Mutations in a nanobody directed at AF_1994

The target was the uncharacterized protein AF_1994 from Archaeoglobus fulgidus.

Target sequence: SVTVGHTTVYYTNVPDAKAEVLAGYLQEEFGFTSDTDILLSMSGNEYEVRIPSSYSSPSEVEESFKVYFALLASRVSEEVFFGSPVKLVLVTHQNDELFAVKNQYSFEKAGRVFVYFKGVDREQAFNLANYLESLVGENYDWDVIFEQSEGVYHVVPFVGINDASELTPEMENSYQSMATELEDVLGGDVVVHLVNFEGYEVAAFEG

Starting nanobody, numbered sequentially rather than by an antibody scheme: QGQLVESGGGLVQPGGSLRLSCADAGFIFSEYAMAWYRQAPGKERELVARIYSGGTTNYADFVKGRFTISRDNAKSTLYLQMNSLKPEDTAMYYCARHIRYTSGGYSFDYWGQGTRVTVSA

The predicted pose of the binder on its target:
Amino acid sequence: SVTVGHTTVYYTNVPDAKAEVLAGYLQEEFGFTSDTDILLSMSGNEYEVRIPSSYSSPSEVEESFKVYFALLASRVSEEVFFGSPVKLVLVTHQNDELFAVKNQYSFEKAGRVFVYFKGVDREQAFNLANYLESLVGENYDWDVIFEQSEGVYHVVPFVGINDASELTPEMENSYQSMATELEDVLGGDVVVHLVNFEGYEVAAFEG
Amino acid sequence: QGQLVESGGGLVQPGGSLRLSCADAGFIFSEYAMAWYRQAPGKERELVARIYSGGTTNYADFVKGRFTISRDNAKSTLYLQMNSLKPEDTAMYYCARHIRYTSGGYSFDYWGQGTRVTVSA
């Protein structure tokens, strides 16, 4: 096993160095203050990471945590395992499975702006991340999904409002301007979709 | 940076009221969802109430209309008005910023030191 802070990784069929990187990554990500045992294994080309929680049953797990956990799988794949397939499994302290996710996206970042992308070039994802960081600064946490469908770029930032009734005129103006500016940044038609932390769309803005 | 400081806790009799405050020195307070959590001795930390930047609120089922979460963005302050307090409400109360994470058992955002609420006869 390997320990960083309160995070101990027990691993099989994985190099020591990767287990140590995972331990450090999860310690930073979750900020565990109690000793936490992570199980890491590889079967075929897929890494499986079992992460304990205080949930007792699948129904206790909030939808927003499932969304977060799914995005985390993509970050772990890219940041720890160089883009290899990753399955994250949320478990009880008795190692009983609550739910599992696999990485769905590639990942780029600028500061703490995290861009999860599919069907677009990595350079475009990097350009998007840098653009957004220029707006909010290097210490602003922001998760953004970035995809292309039928010739249109879809930029999907997660936002701290629950529904459309919470939009202010300032927010509408800001996101409309963003949608317009992103057409130049990305070189094509853009729709910006605001989603809440449960993944539900609350507004959309065409560039 | 962005230290969260809770206050307003204390000892109160059943049926009494308290108002908790949380000061956030963050410059972009109005862009965050904010929440109150509590942790009773021997129990896990649990969500009490959440308020989004636009004012929409969510409450845990055990609140049953007894607590009201609110925010004053000009003062970068979050409030929890607690009425009809019961001994079961005895806990440490923490405020939190919700930027990226939920109440679901893990948070990477900042919590303060907490403020203690004790409800006893």

Every structure and outcome here was a computed view of the interface, not a laboratory measurement.

Mutant 1. With proline in place of Ile28 and serine in place of Glu31, both in the nanobody's first binding loop, CDR1, the complex was predicted to form no more readily than before. Neither the start nor the mutant could be placed reliably on the target, so there were no contacts to compare. The starting sequence remained the working design.

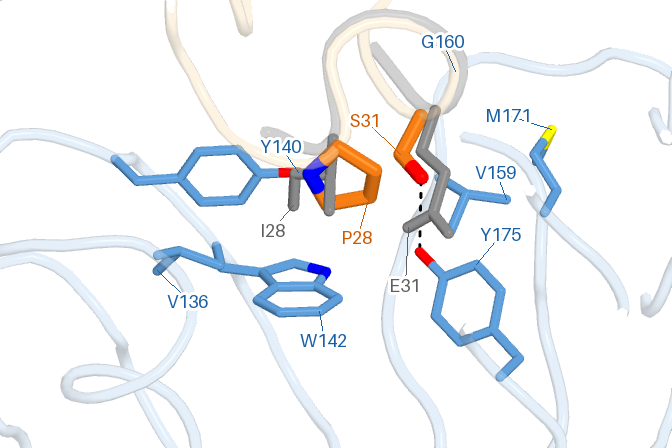
Binder Ile28 and Glu31 (old side chains, gray) overlaid on Pro28 and Ser31 (new, orange), near target Tyr140, Trp142 and Tyr175 (blue). Here and below, any dashes link polar atoms that lie close in one sampled model; the description keeps to bonds found in a majority of the models.

Mutant 2. Modelling proline in place of Ile28, with tyrosine in place of Arg100 and proline in place of Tyr101 in CDR3, suggested equally poor binding. Proline restricts the backbone, but adding one to each loop while removing a positive charge produced no dependable pose. The mutations were not kept.

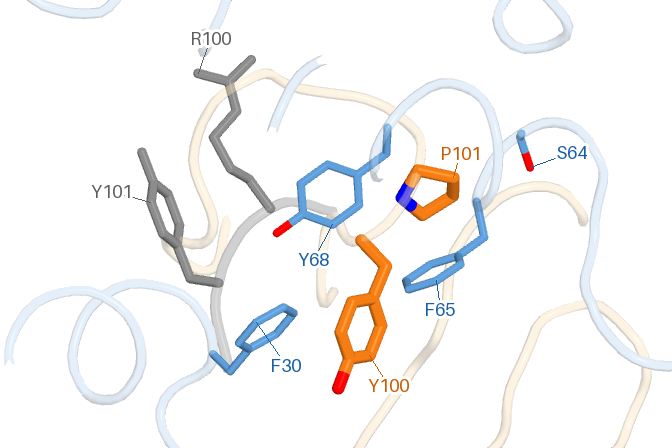
Tyrosine in place of Arg100 and proline in place of Tyr101, overlaid near target Phe30, Ser64, Phe65 and Tyr68.

Mutant 3. Serine in place of Glu31, serine in place of Thr56 and phenylalanine in place of Tyr106 were together predicted to be neutral for binding. They removed a charge from CDR1, a methyl group from CDR2 and a hydroxyl from CDR3. The nanobody's placement stayed uncertain, and the working design was unchanged.

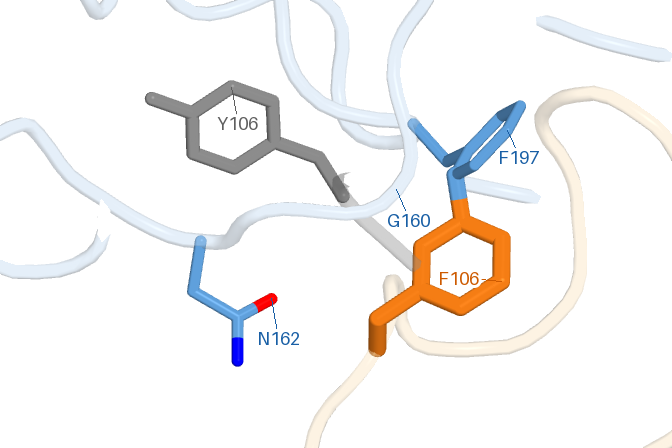
Phenylalanine in place of Tyr106, overlaid near target Gly160, Asn162 and Phe197.

Mutant 4. For tryptophan in place of Arg100, the predicted outcome was no change in affinity. Exchanging a flexible, charged CDR3 side chain for a large aromatic one did not by itself settle the nanobody on a site, and the mutation was dropped.

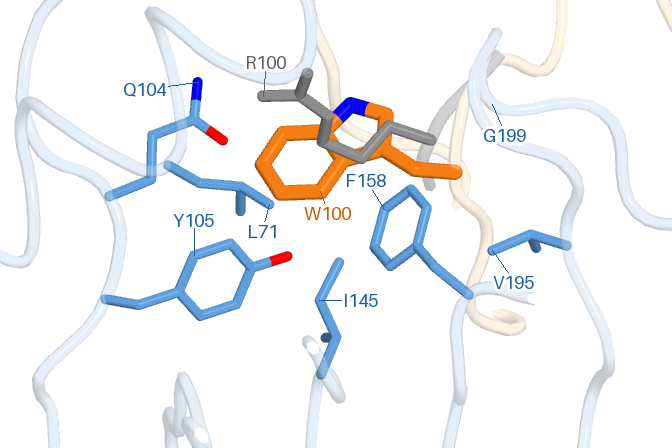
Tryptophan in place of Arg100, overlaid near target Leu71, Tyr105, Ile145 and Phe158.

Mutant 5. With proline in place of Ile28, threonine in place of Tyr52 in CDR2 and tyrosine in place of Arg100, the modelled complex formed as poorly as before. All three loops had changed, yet no trustworthy interface emerged. The starting sequence was retained.

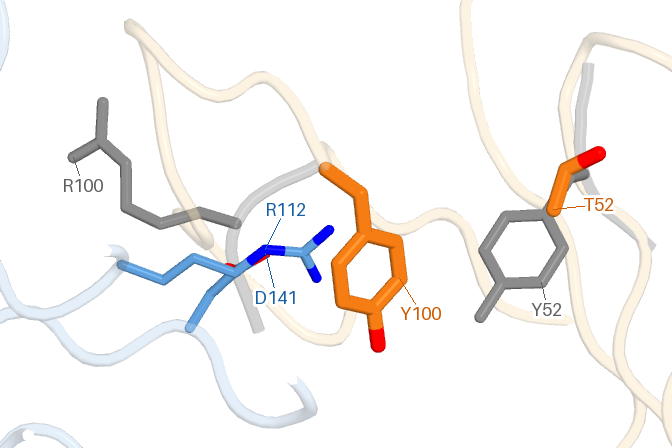
Tyrosine in place of Arg100 and threonine in place of Tyr52, overlaid near target Arg112 and Asp141.

Mutant 6. Evaluating serine in place of Glu31, tyrosine in place of Ala33, threonine in place of Tyr52 and arginine in place of Ile99 suggested that predicted binding was just as poor. Removing an acid from CDR1 and adding a base to CDR3 might suit so acidic a target, but there was still no reliable pose to support that idea. Despite the tie, this mutant became the working design, and all four mutations were carried forward.

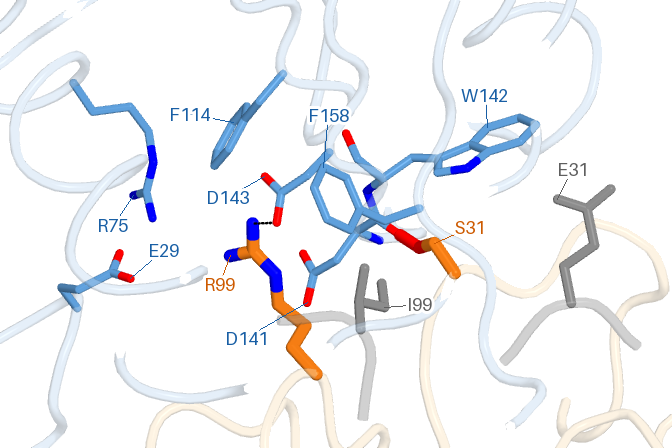
Serine in place of Glu31 and arginine in place of Ile99, overlaid near target Glu29, Asp141, Trp142 and Asp143.

Mutant 7. Proline in place of Ile28, tyrosine in place of Arg100 and glycine in place of Ser107 were predicted to be neutral for binding relative to the new working design. The combination constrained the CDR1 backbone and allowed CDR3 more freedom, but the pose remained too doubtful to interpret. It was not kept.

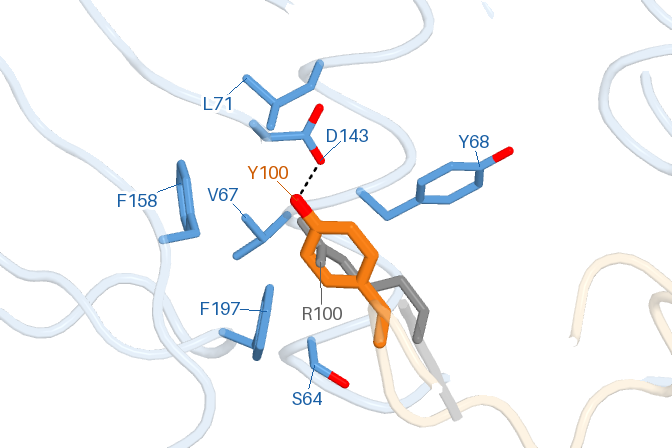
Tyrosine in place of Arg100, with target Ser64, Tyr68, Asp143 and Phe197.

Mutant 8. For aspartate in place of Phe27, proline in place of Ile28 and tyrosine in place of Arg100, the predicted outcome was a large gain of affinity. A credible pose appeared where there had been none. In CDR1, Asp27 hydrogen-bonded to the target's loop residue Tyr140, and Pro28 lay against the same residue. In CDR3, Tyr100 rested against target Ser64 and Tyr68, on a helix, and against target Phe197, while hydrogen-bonding to target Asp143 on a strand. Tyrosine plausibly suited this spot by offering a ring to the aromatic neighbors and a hydroxyl to the acid. The contrast with mutant 7 pointed to Asp27, but the two also differed at position 107, so no single mutation could take the credit. All three entered the working design.

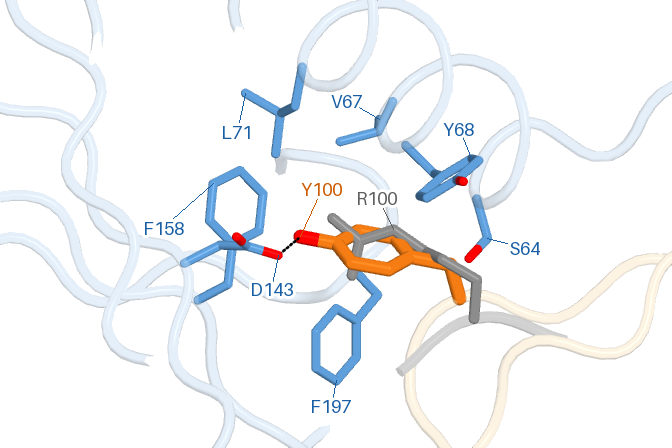
Tyrosine in place of Arg100, among target Ser64, Val67, Tyr68, Asp143, Phe158 and Phe197.

Mutant 9. With serine in place of Thr56, the complex was predicted to form about as readily. This CDR2 threonine had hydrogen-bonded to Glu166 on a target helix, and serine kept that bond while adding one through its backbone. Elsewhere, binder Gln1 met target Asn139, and binder Phe108 lost contact with target Phe30 and Phe65. Either small hydroxyl side chain seemed adequate, and Thr56 stayed.

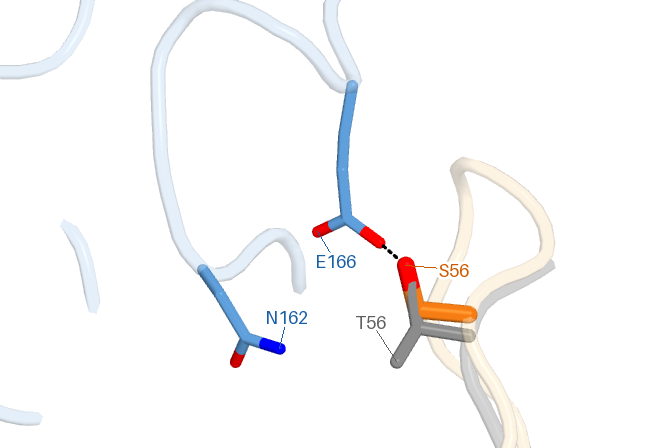
Serine in place of Thr56, with target Asn162 and Glu166.

Mutant 10. Modelling proline in place of Tyr101 and glycine in place of Ser107, both in CDR3, suggested poorer binding. Pro101 kept the backbone hydrogen bond to target Ser64 but gave up the tyrosine's contact with target Glu62. Gly107 made a backbone-to-backbone bond with target Phe30, which the serine had only grazed. Farther away, binder Gln1 engaged target Asn139, and binder Ser31 traded its bond to the backbone of target Asp141 for one to Trp142. Binder Phe29 lost contact with target Ser174, and binder Ser30 lost its backbone bond to target Tyr140. These CDR1 losses may have outweighed the gains, and the mutant was set aside.

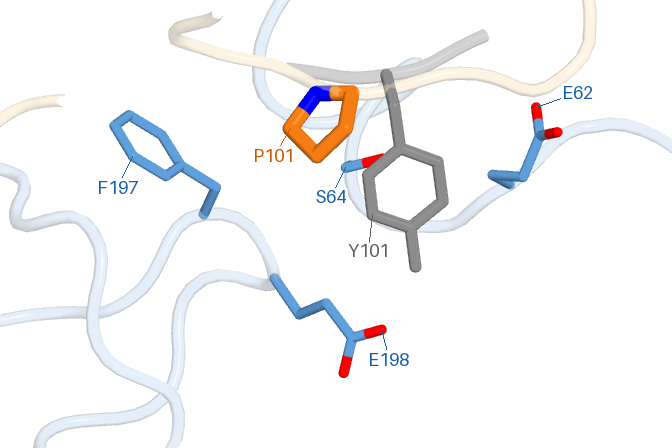
Proline in place of Tyr101, with target Glu62, Ser64, Phe197 and Glu198.

Mutant 11. Proline in place of Tyr101, serine in place of Thr102 and glycine in place of Ser107 were predicted to be slightly beneficial for binding. Pro101 again held target Ser64 and left Glu62, but now also leaned on Phe197. Ser102 kept the threonine's contact with target Phe65 without its hydrogen bond to Tyr55, and Gly107 only brushed target Glu29 and Tyr68. Binder Gly104 switched its backbone bond from target Ser54 to Tyr55, binder Tyr100 reached target Phe158, and binder Tyr106 left target Ile51 and Leu90. Only Ser102 distinguished this mutant from the previous one, so it accounted for the recovery in this background, perhaps because the unbranched side chain let the proline-containing loop settle. All three mutations joined the working design.

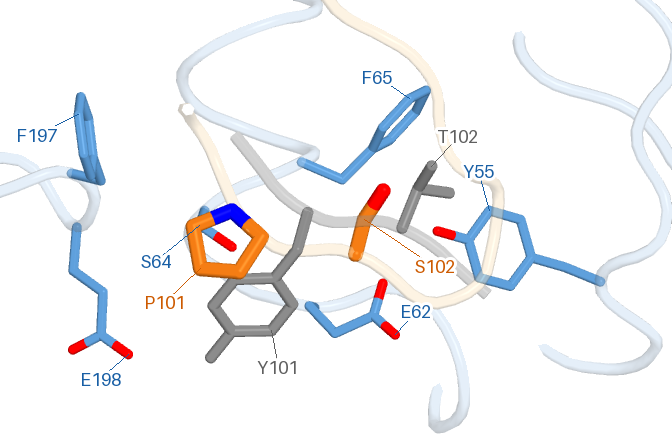
Proline in place of Tyr101 and serine in place of Thr102, with target Tyr55, Ser64, Phe65 and Phe197.

Mutant 12. For glycine in place of Ser103 in CDR3, the predicted outcome was a large loss of affinity. The serine had hydrogen-bonded to the target's loop residue Glu62 through both backbone and side chain, whereas glycine made no lasting contact. Binder Ser30, Tyr32 and Ser53 also lost bonds to target Tyr140, Asp141 and Gly160, respectively, although binder Gln1 gained contacts. The hydroxyl probably anchored CDR3 in a way that helped seat the other loops. Ser103 was retained.

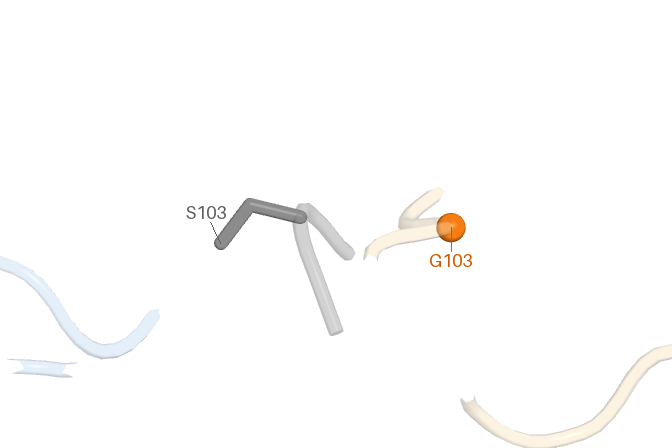
Glycine in place of Ser103, overlaid, with no target residue near enough to be drawn.

Mutant 13. With leucine in place of Pro28, the complex was predicted to form far less readily. The proline had lain against target Tyr140, and with leucine the whole nanobody could no longer be placed reliably. Since leucine is also nonpolar, proline's compact shape or its restraint of CDR1 was probably what mattered, although earlier mutants had shown that Pro28 did not guarantee a pose. The working design kept it.

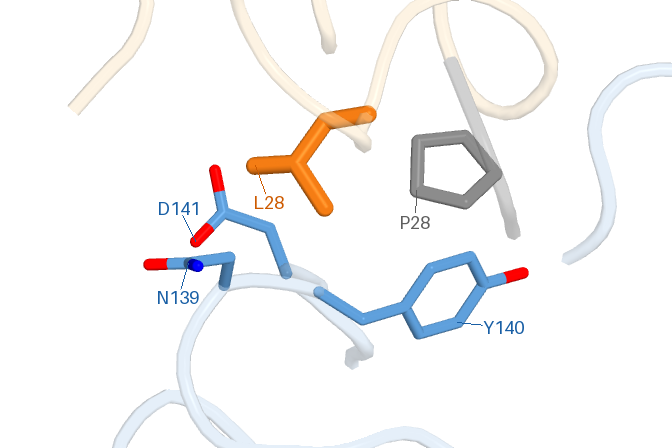
Leucine in place of Pro28, overlaid near target Asn139, Tyr140 and Asp141.

Mutant 14. Modelling serine in place of Gly104 in CDR3 suggested essentially unchanged binding. Serine preserved the backbone bond to target Tyr55 and added packing against Tyr55 and Phe65. Binder Gln1 and Phe108 also gained contacts, while binder Thr56 lost its backbone bond to target Glu166. There was evidently room for a small side chain, but the contacts did not explain why it brought no benefit. Gly104 stayed.

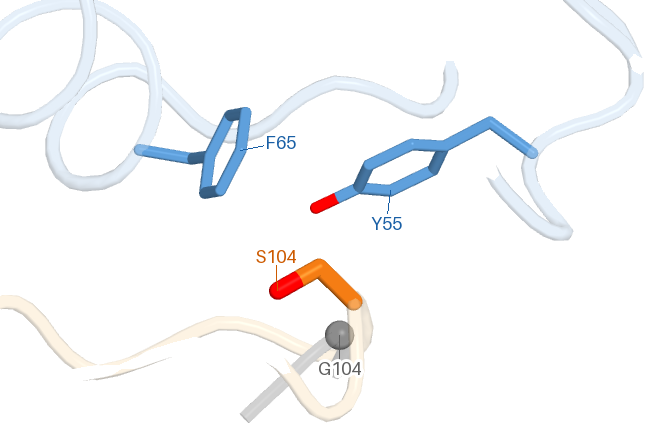
Serine in place of Gly104, with target Tyr55 and Phe65.

Mutant 15. Glycine in place of Ser103 and phenylalanine in place of Tyr106 were predicted to be strongly detrimental to binding. Gly103 kept only the backbone bond to target Glu62. Phe106 retained the tyrosine's contacts with target Phe30, Ser53 and Phe65 and added Phe32 and Tyr55. However, the same CDR1 and CDR2 bonds disappeared as in mutant 12, and binder Arg99 came close to the like charges of target Arg75 and Arg112. The resemblance made Gly103 the likely cause, though Phe106 was not tested alone. Neither mutation was kept.

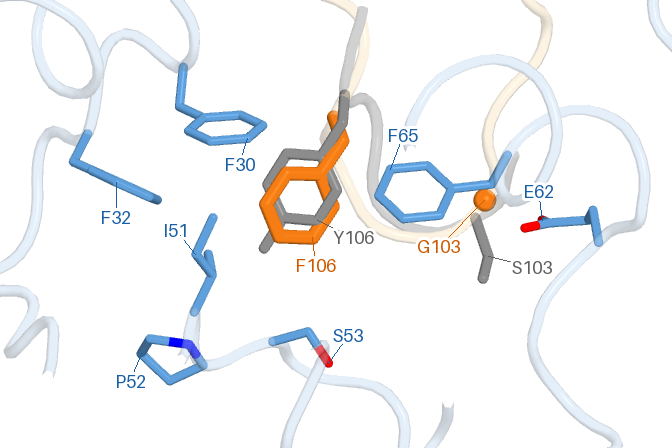
Phenylalanine in place of Tyr106 and glycine in place of Ser103, with target Phe30, Phe32, Ser53, Glu62 and Phe65.

The best design overall was mutant 11, predicted to bind far better than the start, with a moderately confident interface. It carried Ser31, Tyr33, Thr52 and Arg99 from mutant 6, Asp27, Pro28 and Tyr100 from mutant 8, and its own Pro101, Ser102 and Gly107.

Final sequence: QGQLVESGGGLVQPGGSLRLSCADAGDPFSSYYMAWYRQAPGKERELVARITSGGTTNYADFVKGRFTISRDNAKSTLYLQMNSLKPEDTAMYYCARHRYPSSGGYGFDYWGQGTRVTVSA

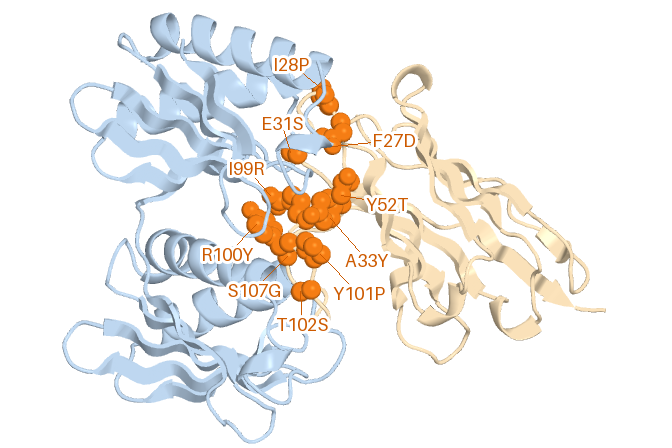
The final complex, with the target pale blue, the binder pale orange and the side chains that differ from the start as orange spheres.

The predictions favored a CDR1 fitted around target Tyr140, with hydrogen bonds from binder Asp27 and Ser31 and a compact proline at position 28. Binder Phe29 supplied an aromatic ring to the hydrophobic patch around target Leu135, Trp142 and Tyr175, and binder Tyr32 and Tyr33 bonded to target Asp141 and Asn162. In CDR2, small hydroxyl side chains at positions 52 and 56 met target Glu166. Many of these preferences rested on modelled contacts rather than isolated mutations.

In CDR3, the predictions favored arginine at 99 for a salt bridge to target Asp143, tyrosine at 100 between that acid and its aromatic neighbors, serine at 103 for target Glu62, and an aromatic ring at 106 against target Phe30 and Phe65. Serine was tolerated at 56 and 104. They disfavored leucine at 28, glycine at 103, and the pairing of Pro101 and Gly107 without Ser102. Extra local contacts brought no predicted benefit when the bonds holding the other loops were lost.